# Side-chain swaps in a minibinder against a peroxiredoxin

Target, a peroxiredoxin from Pseudomonadota: MDLLMIVSTPKAEPIALGLAGAAGRSGVEWGVFFTNDGVKALASADLVAALSSATISIACQDSWQHHMGEVRCPVELGSQTNNSLAVADAAKIVSL

Starting minibinder, 83 residues: SRERVQRLFEGLSPAAQDAFVLILSSVQYKDPNASPEENQEAIRKKFKEKADTDFPDAYNKLSPKEKKEVFNVFIEMFIILNQ

Computed backbone of the complex, before any changes:
């Protein structure tokens, strides 16, 4: 995987969407991990649609439960262990 | 600040954004024995190498203004990501 984005705040939604669009257009293999308050960025329909070009899309299960409760998560729920494994696989990591 | 990087990136044309992501994804440099200033200078040199050698088609089609903007966004993001 060429690029892993870590989204830890909903304020990062516009930059995450922009990077996802550019990565999809340019053929960069990318993934995203949503953690903490960043899980709220998944309320963006545009961002969720962009995830179809991602190799991996995971939201932290504890963060999702804390911030979104019983709302169905549009991506796979995972742990900080899943983030550590994705980080180990990524050539470049950007924390937004 | 991250808000500044976001605004600068959003101001890039789609072609400039594409070049930015290609270069961002391929440039990896951090020497734990070097000072932050030394690492920043090394990454500036690496950017120019990647842009001119590895991604000439994506980078060379940009206007001179777009090239400067891509370089500026890249340096600002590198500084934030290595804080």
């Amino acid at each position: 995987m060429d690029l892993l984005m870590i989204v830890s705040t909903p304020k990062a939604e516009p930059i995450a969407l922009g990077l996802a669009g550019a990565a999809g257009r340019s053929g960069v293999e990318w993934g995203v991990f949503f953690t903490n308050d960043g899980v709220k960025a998944l309320a963006s329909a545009d961002l969720v649609a962009a995830l179809s070009s991602a190799t991996i899309s995971i939201a932290c299960q504890d963060s999702w439960q804390h911030h979104m409760g019983e709302v169905r998560c549009p991506v796979e729920l995972g742990s900080q262990t899943n983030n550590s494994l994705a980080v180990a696989d990524a050539a470049k990591i950007v924390s937004l | 600040s991250r808000e500044r990087v976001q605004r600068l990136f959003e101001g890039l044309s789609p072609a400039a954004q594409d070049a930015f992501v290609l270069i961002l994804s391929s440039v990896q440099y951090k020497d734990p024995n070097a000072s932050p200033e030394e690492n920043q200078e090394a990454i500036r040199k690496k950017f120019k190498e990647k842009a001119d050698t590895d991604f000439p088609d994506a980078y060379n089609k940009l206007s001179p203004k777009e090239k400067k903007e891509v370089f500026n966004v890249f340096i600002e993001m590198f500084i934030i990501l290595n804080q």

The site on the target combines a helical stretch, from Lys11 to Ser26, with strand residues Leu3 and Lys92 to Leu96. Much of it is nonpolar, while Lys11, Arg25 and Lys92 carry positive charges. The binder meets it with helices 1, 2 and 5 and a loop.

All structures and effects described here come from computation, and none has been measured experimentally. Each mutant is compared with the parent sequence, meaning the best design up to that point.

## Q17E/L24F

The Q17E/L24F mutant ranks far worse. In the parent sequence, binder Gln17 on helix 2 hydrogen-bonds to target Arg25, and binder Leu24 lies against target Val94. The mutant cannot be placed reliably on the target. The larger ring may crowd the strand, but the two swaps cannot be judged separately.

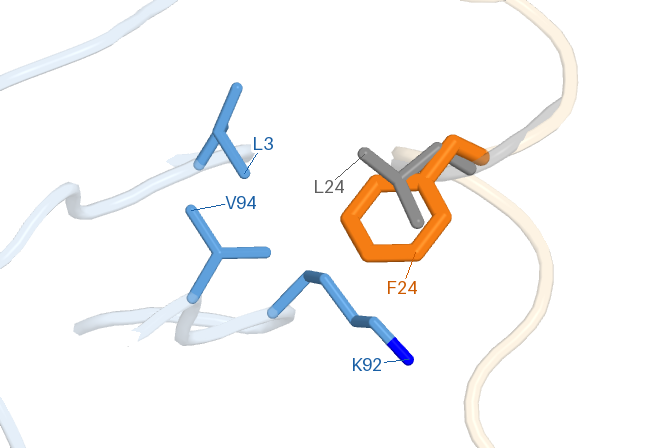
L24F overlaid on the parent pose near target Leu3, Lys92 and Val94, with the old side chain gray, the new one orange and target residues blue. The close-ups each come from a single predicted structure, whose polar contacts are dashed; a bond that most other predictions lack is treated as absent in the text.

## V21R/L81F

For V21R/L81F, the predicted effect is strongly negative. Binder Val21 on helix 2 normally nestles against target Ala22, Ala23 and Val28, while binder Leu81 on helix 5 covers target Val94 and Ser95. No dependable complex emerges. A long, charged arginine seems ill suited to a snug nonpolar spot, though the phenylalanine may contribute.

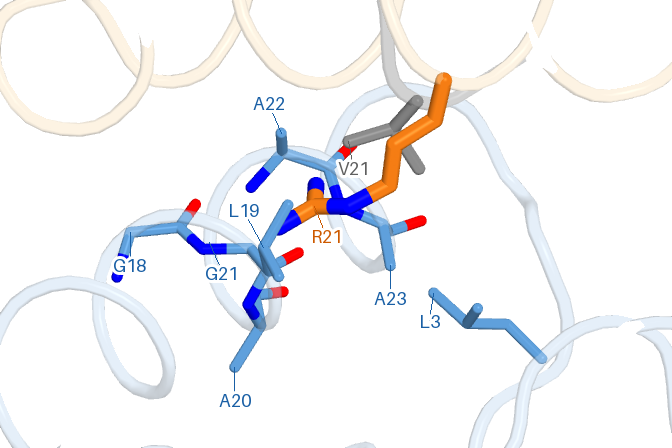
V21R overlaid on the parent pose, with target Leu3 and Gly18 through Ala23.

## Q6E

With Q6E, the binder is predicted to bind more weakly. Its Gln6 on helix 1 rests on target Pro14, and so does the glutamate. The swap adds a charge with little change in shape, and the contacts do not explain the loss.

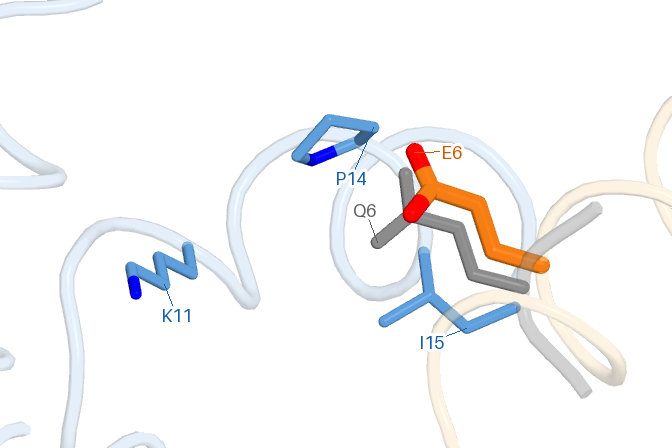
Q6E beside target Lys11, Pro14 and Ile15.

## R2K/F9L

R2K/F9L ranks far below the parent sequence. On helix 1, binder Arg2 hydrogen-bonds to the backbone of target Ser95 and leans on Leu96, whereas lysine only grazes the target. Binder Phe9 spreads over target Ile15, Gly18 and Leu19, but leucine keeps just Ile15. Either loss could matter.

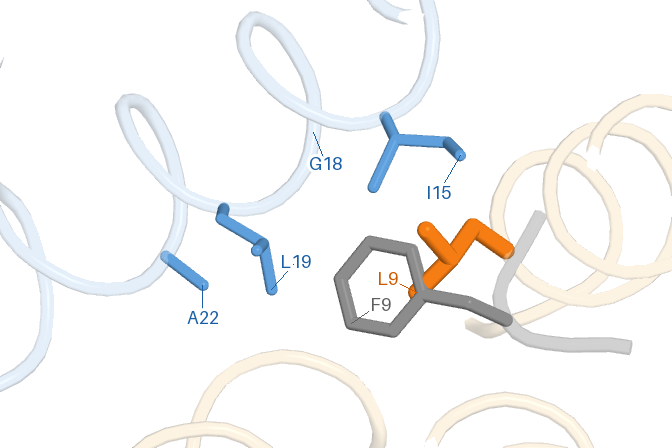
F9L with target Ile15, Gly18, Leu19 and Ala22.

## P14L

The predicted effect of P14L is about neutral. Binder Pro14 on helix 2 hardly reaches target Arg25, while leucine settles against it. The added contact brings no clear benefit, and the swap is not kept.

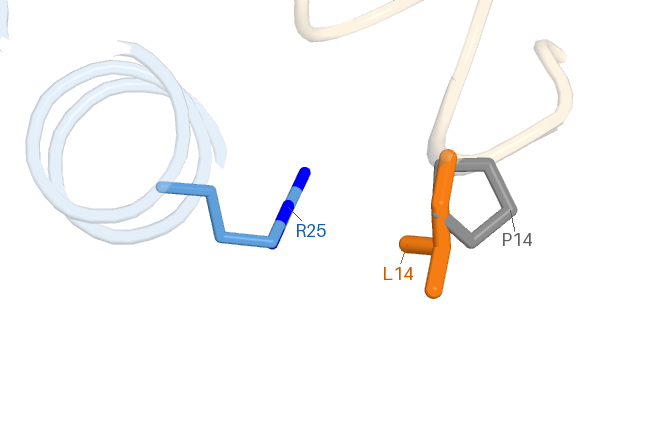
P14L next to target Arg25.

## D18W/F20Y

D18W/F20Y has a large negative predicted effect. On helix 2 of the parent sequence, Asp18 forms a salt bridge with target Arg25 and touches Ser26, and binder Phe20 sits on target Leu19. The mutant has no trustworthy binding mode. Tryptophan removes the charge pairing and tyrosine brings a hydroxyl to a nonpolar contact, so either may be responsible.

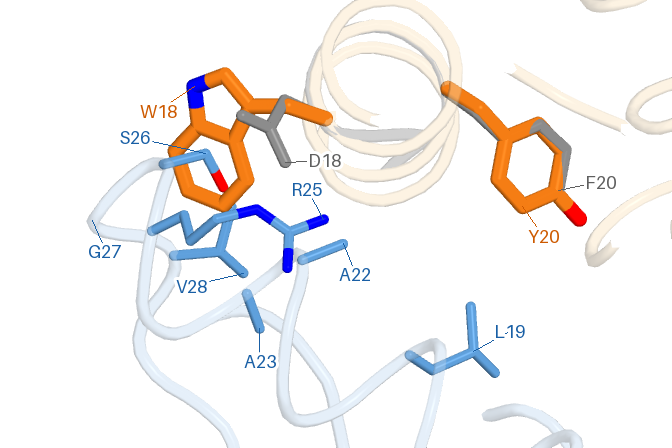
D18W/F20Y superimposed on the parent pose, near target Leu19, Arg25 and Ser26.

## F9R

The F9R mutant is predicted to bind much more weakly. The binder loses the ring that covers target Ile15, Gly18 and Leu19, and its placement becomes uncertain. Glycine, having no side chain, leaves a flat patch on a helix, which probably suits an aromatic face far better than a flexible, charged group.

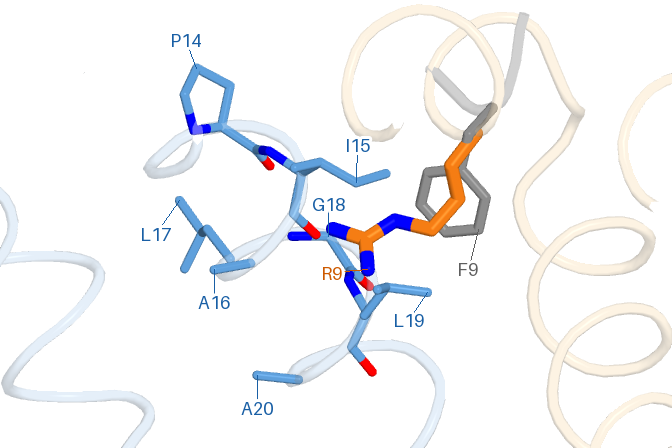
F9R superimposed on the parent pose, along target Pro14 through Ala20.

## Q28M

Q28M ranks worse. In the binder's loop, Gln28 hydrogen-bonds to the backbone of target Ala91, whereas methionine merely brushes target Lys92. New contacts appear elsewhere, from binder Arg2 to target Thr9 and Ala12 and from binder Leu24 to target Leu3, but they apparently do not make up for the lost polar link.

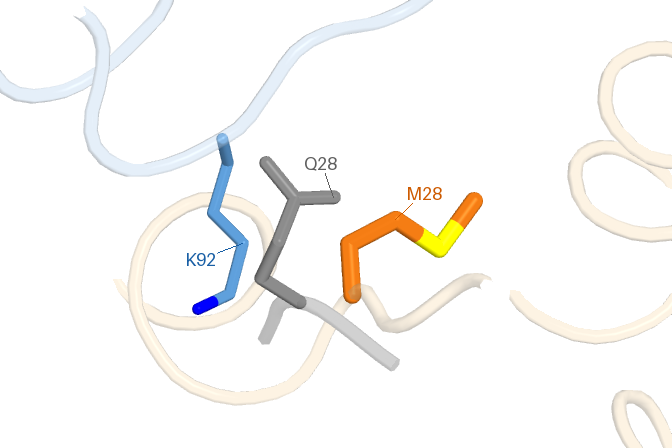
Q28M near target Lys92, with the parent binder overlaid on the new pose.

## F9I/E10Q

Much weaker binding is predicted for F9I/E10Q. Isoleucine at binder position 9 holds target Ile15 but gives up Gly18 and Leu19, and position 10 stays marginal with either side chain. Binder Glu3 gains a salt bridge to target Lys11, while binder Gln6 leaves target Pro14. The missing ring is the likelier cause, though this pair does not isolate it.

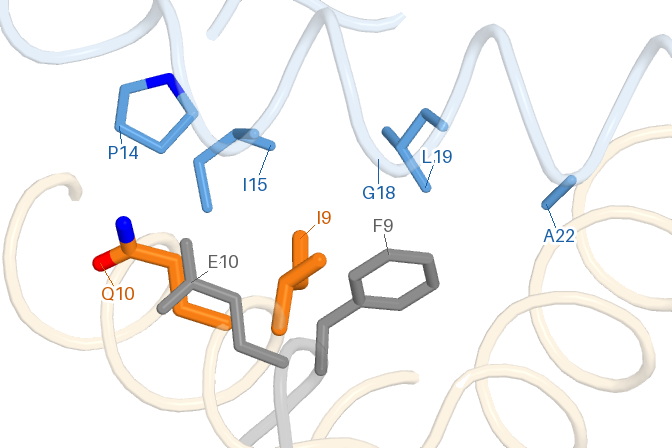
F9I/E10Q with target Pro14, Ile15, Gly18 and Leu19.

## D18Y/Q28E

The D18Y/Q28E mutant ranks far worse. It replaces both the binder aspartate that pairs with target Arg25 and the glutamine that bonds to target Ala91, and no reliable complex results. As with D18W/F20Y, losing the salt bridge is a plausible cause, but a second swap again clouds the reading.

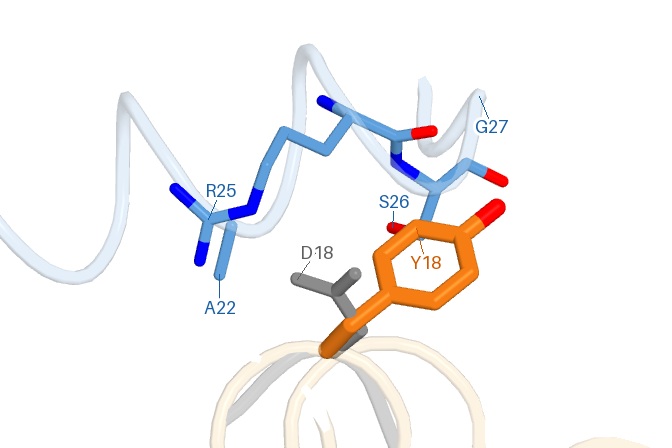
D18Y set onto the parent pose, beside target Ala22, Arg25 and Ser26.

## L22N

L22N has a negative predicted effect. Binder Leu22 on helix 2 lies against target Ser26 and Val28, which asparagine scarcely reaches. Binder Leu24 picks up target Leu3, but that seems too little to offset the looser fit.

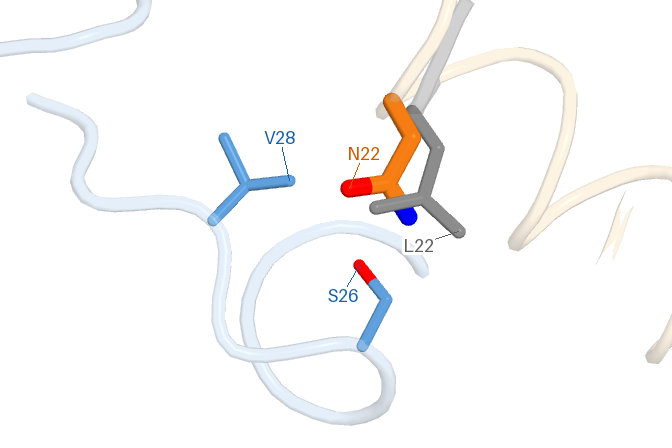
L22N facing target Ser26 and Val28.

## F9Y

With F9Y, the design ranks far worse. The tyrosine contacts target Pro14 and Ile15, leaving Gly18 and Leu19. Binder Arg2 gains a hydrogen bond to target Ser8, but target Arg25 loses its hydrogen bond with binder Gln17 and its close packing with binder Asp18. The added hydroxyl presumably does not fit where phenylalanine sits, shifting the wider interface.

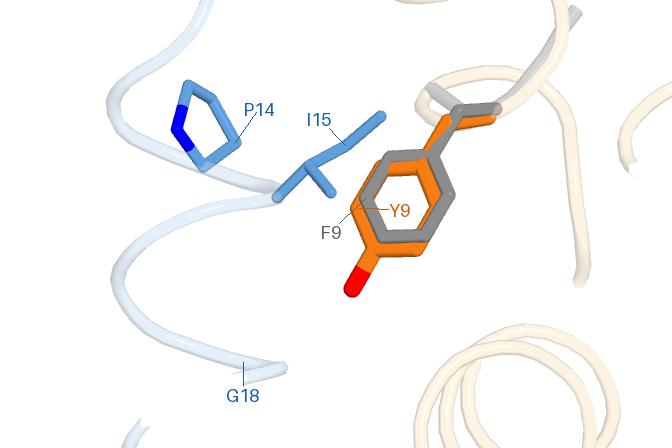
F9Y with target Pro14, Ile15 and Gly18, the parent binder overlaid on the new pose.

## Q6N

The Q6N mutant is expected to bind more weakly. Shorter by a methylene, the binder's asparagine touches target Ile15 instead of Pro14. Together with Q6E, this suggests that both the length and the neutral amide of glutamine matter.

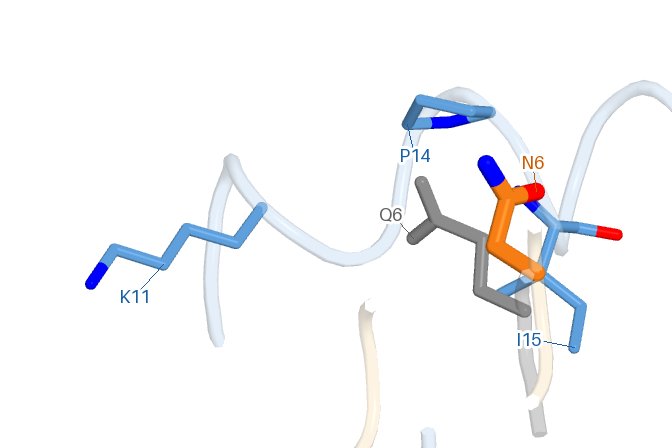
Q6N near target Lys11, Pro14 and Ile15.

## L22S/S25Y

The predicted effect of L22S/S25Y is strongly negative. On binder helix 2, serine at position 22 largely loses leucine's contact with target Ser26 and Val28. Binder Ser25 only skims target Asp2, Leu3, Val28 and Lys92, while tyrosine presses on Asp2, and binder Leu24 again gains target Leu3. Lost packing, added bulk or both may explain the drop.

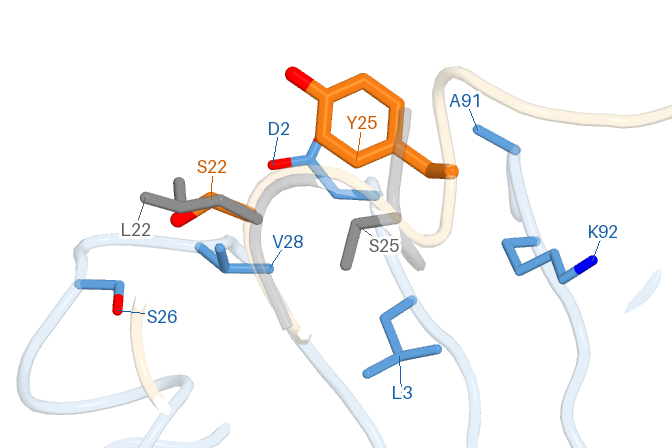
L22S/S25Y among target Asp2, Leu3, Ser26, Val28 and Lys92.

## L22Q/Q28D

L22Q/Q28D ranks better and becomes the parent sequence. Binder Gln22 keeps leucine's contacts with target Ser26 and Val28, which the shorter asparagine and serine did not. In the loop, binder Asp28 trades the bond to target Ala91 for a salt bridge with Lys92. Binder Val21 loses touch with target Val28. The new charge pair is an appealing explanation, but neither swap is tested alone, and glutamate at position 28 appears only alongside D18Y.

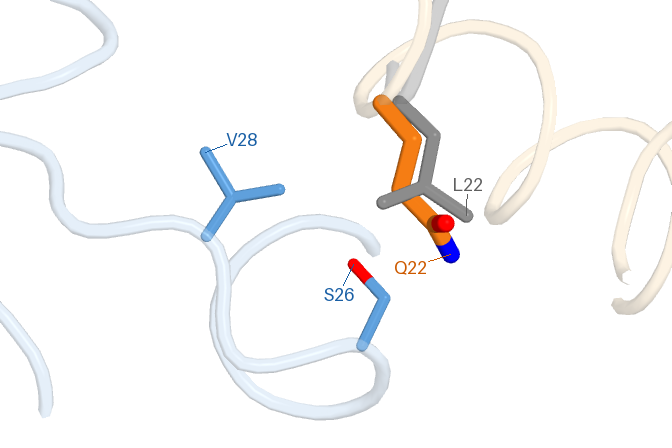
L22Q facing target Ser26 and Val28.

## L81N

Added to L22Q/Q28D, L81N is predicted to bind more tightly and is carried forward. In this parent sequence, Leu81 on helix 5 rests on target Val94. Asparagine keeps that contact, reaches target Ser95 and hydrogen-bonds to its backbone, probably satisfying an exposed polar group on the strand. Binder Met77 also gains target Leu96, while binder Gln6 and Gln22 lose target Ile15 and Val28, respectively.

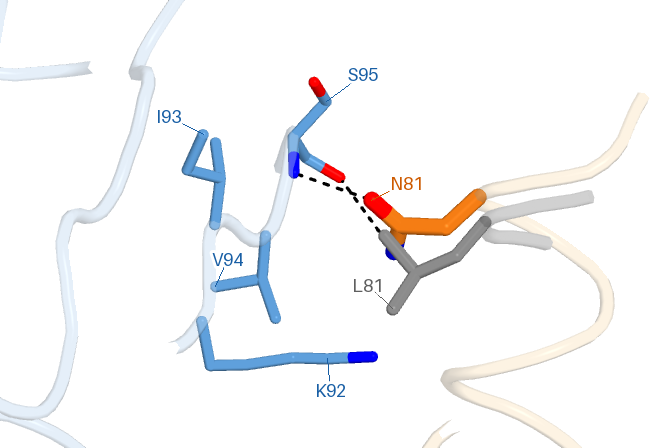
L81N along target Lys92, Ile93, Val94 and Ser95.

## The resulting design

The best design carries L22Q/Q28D/L81N. It ranks far better than the start, and its interface is modelled with confidence.

Final sequence: SRERVQRLFEGLSPAAQDAFVQILSSVDYKDPNASPEENQEAIRKKFKEKADTDFPDAYNKLSPKEKKEVFNVFIEMFIINNQ

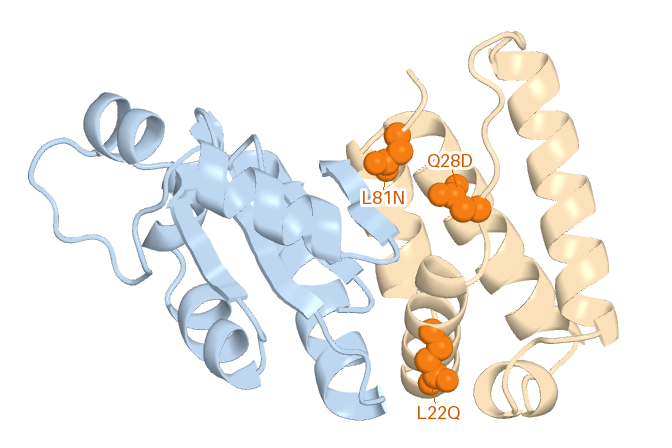
The final complex, with the target pale blue, the binder pale orange and the L22Q/Q28D/L81N side chains as orange spheres.

## What this target wants from a binder

The predictions favor phenylalanine at binder position 9, across target Ile15, Gly18 and Leu19. Arginine and tyrosine there each rank far worse, as do the double mutants containing leucine or isoleucine. Binder Phe20, Val21, Leu24 and Met77 supply further nonpolar contact, and Arg2 lies against target Thr9, Ala12 and Leu96. Larger residues at 20, 21 and 24 look risky, although that evidence comes from paired swaps.

Around this core, the favored design matches the target's polar groups: binder Gln17 and Asp18 engage target Arg25, binder Asp28 pairs with target Lys92, and binder Asn81 bonds to the target's Ser95 backbone. The predictions also favor glutamine at binder position 6 and a side chain at 22 that reaches target Ser26, such as leucine or glutamine. They disfavor short polar residues at 22, methionine at 28 and, less certainly, bulky aromatics at 18 and 25.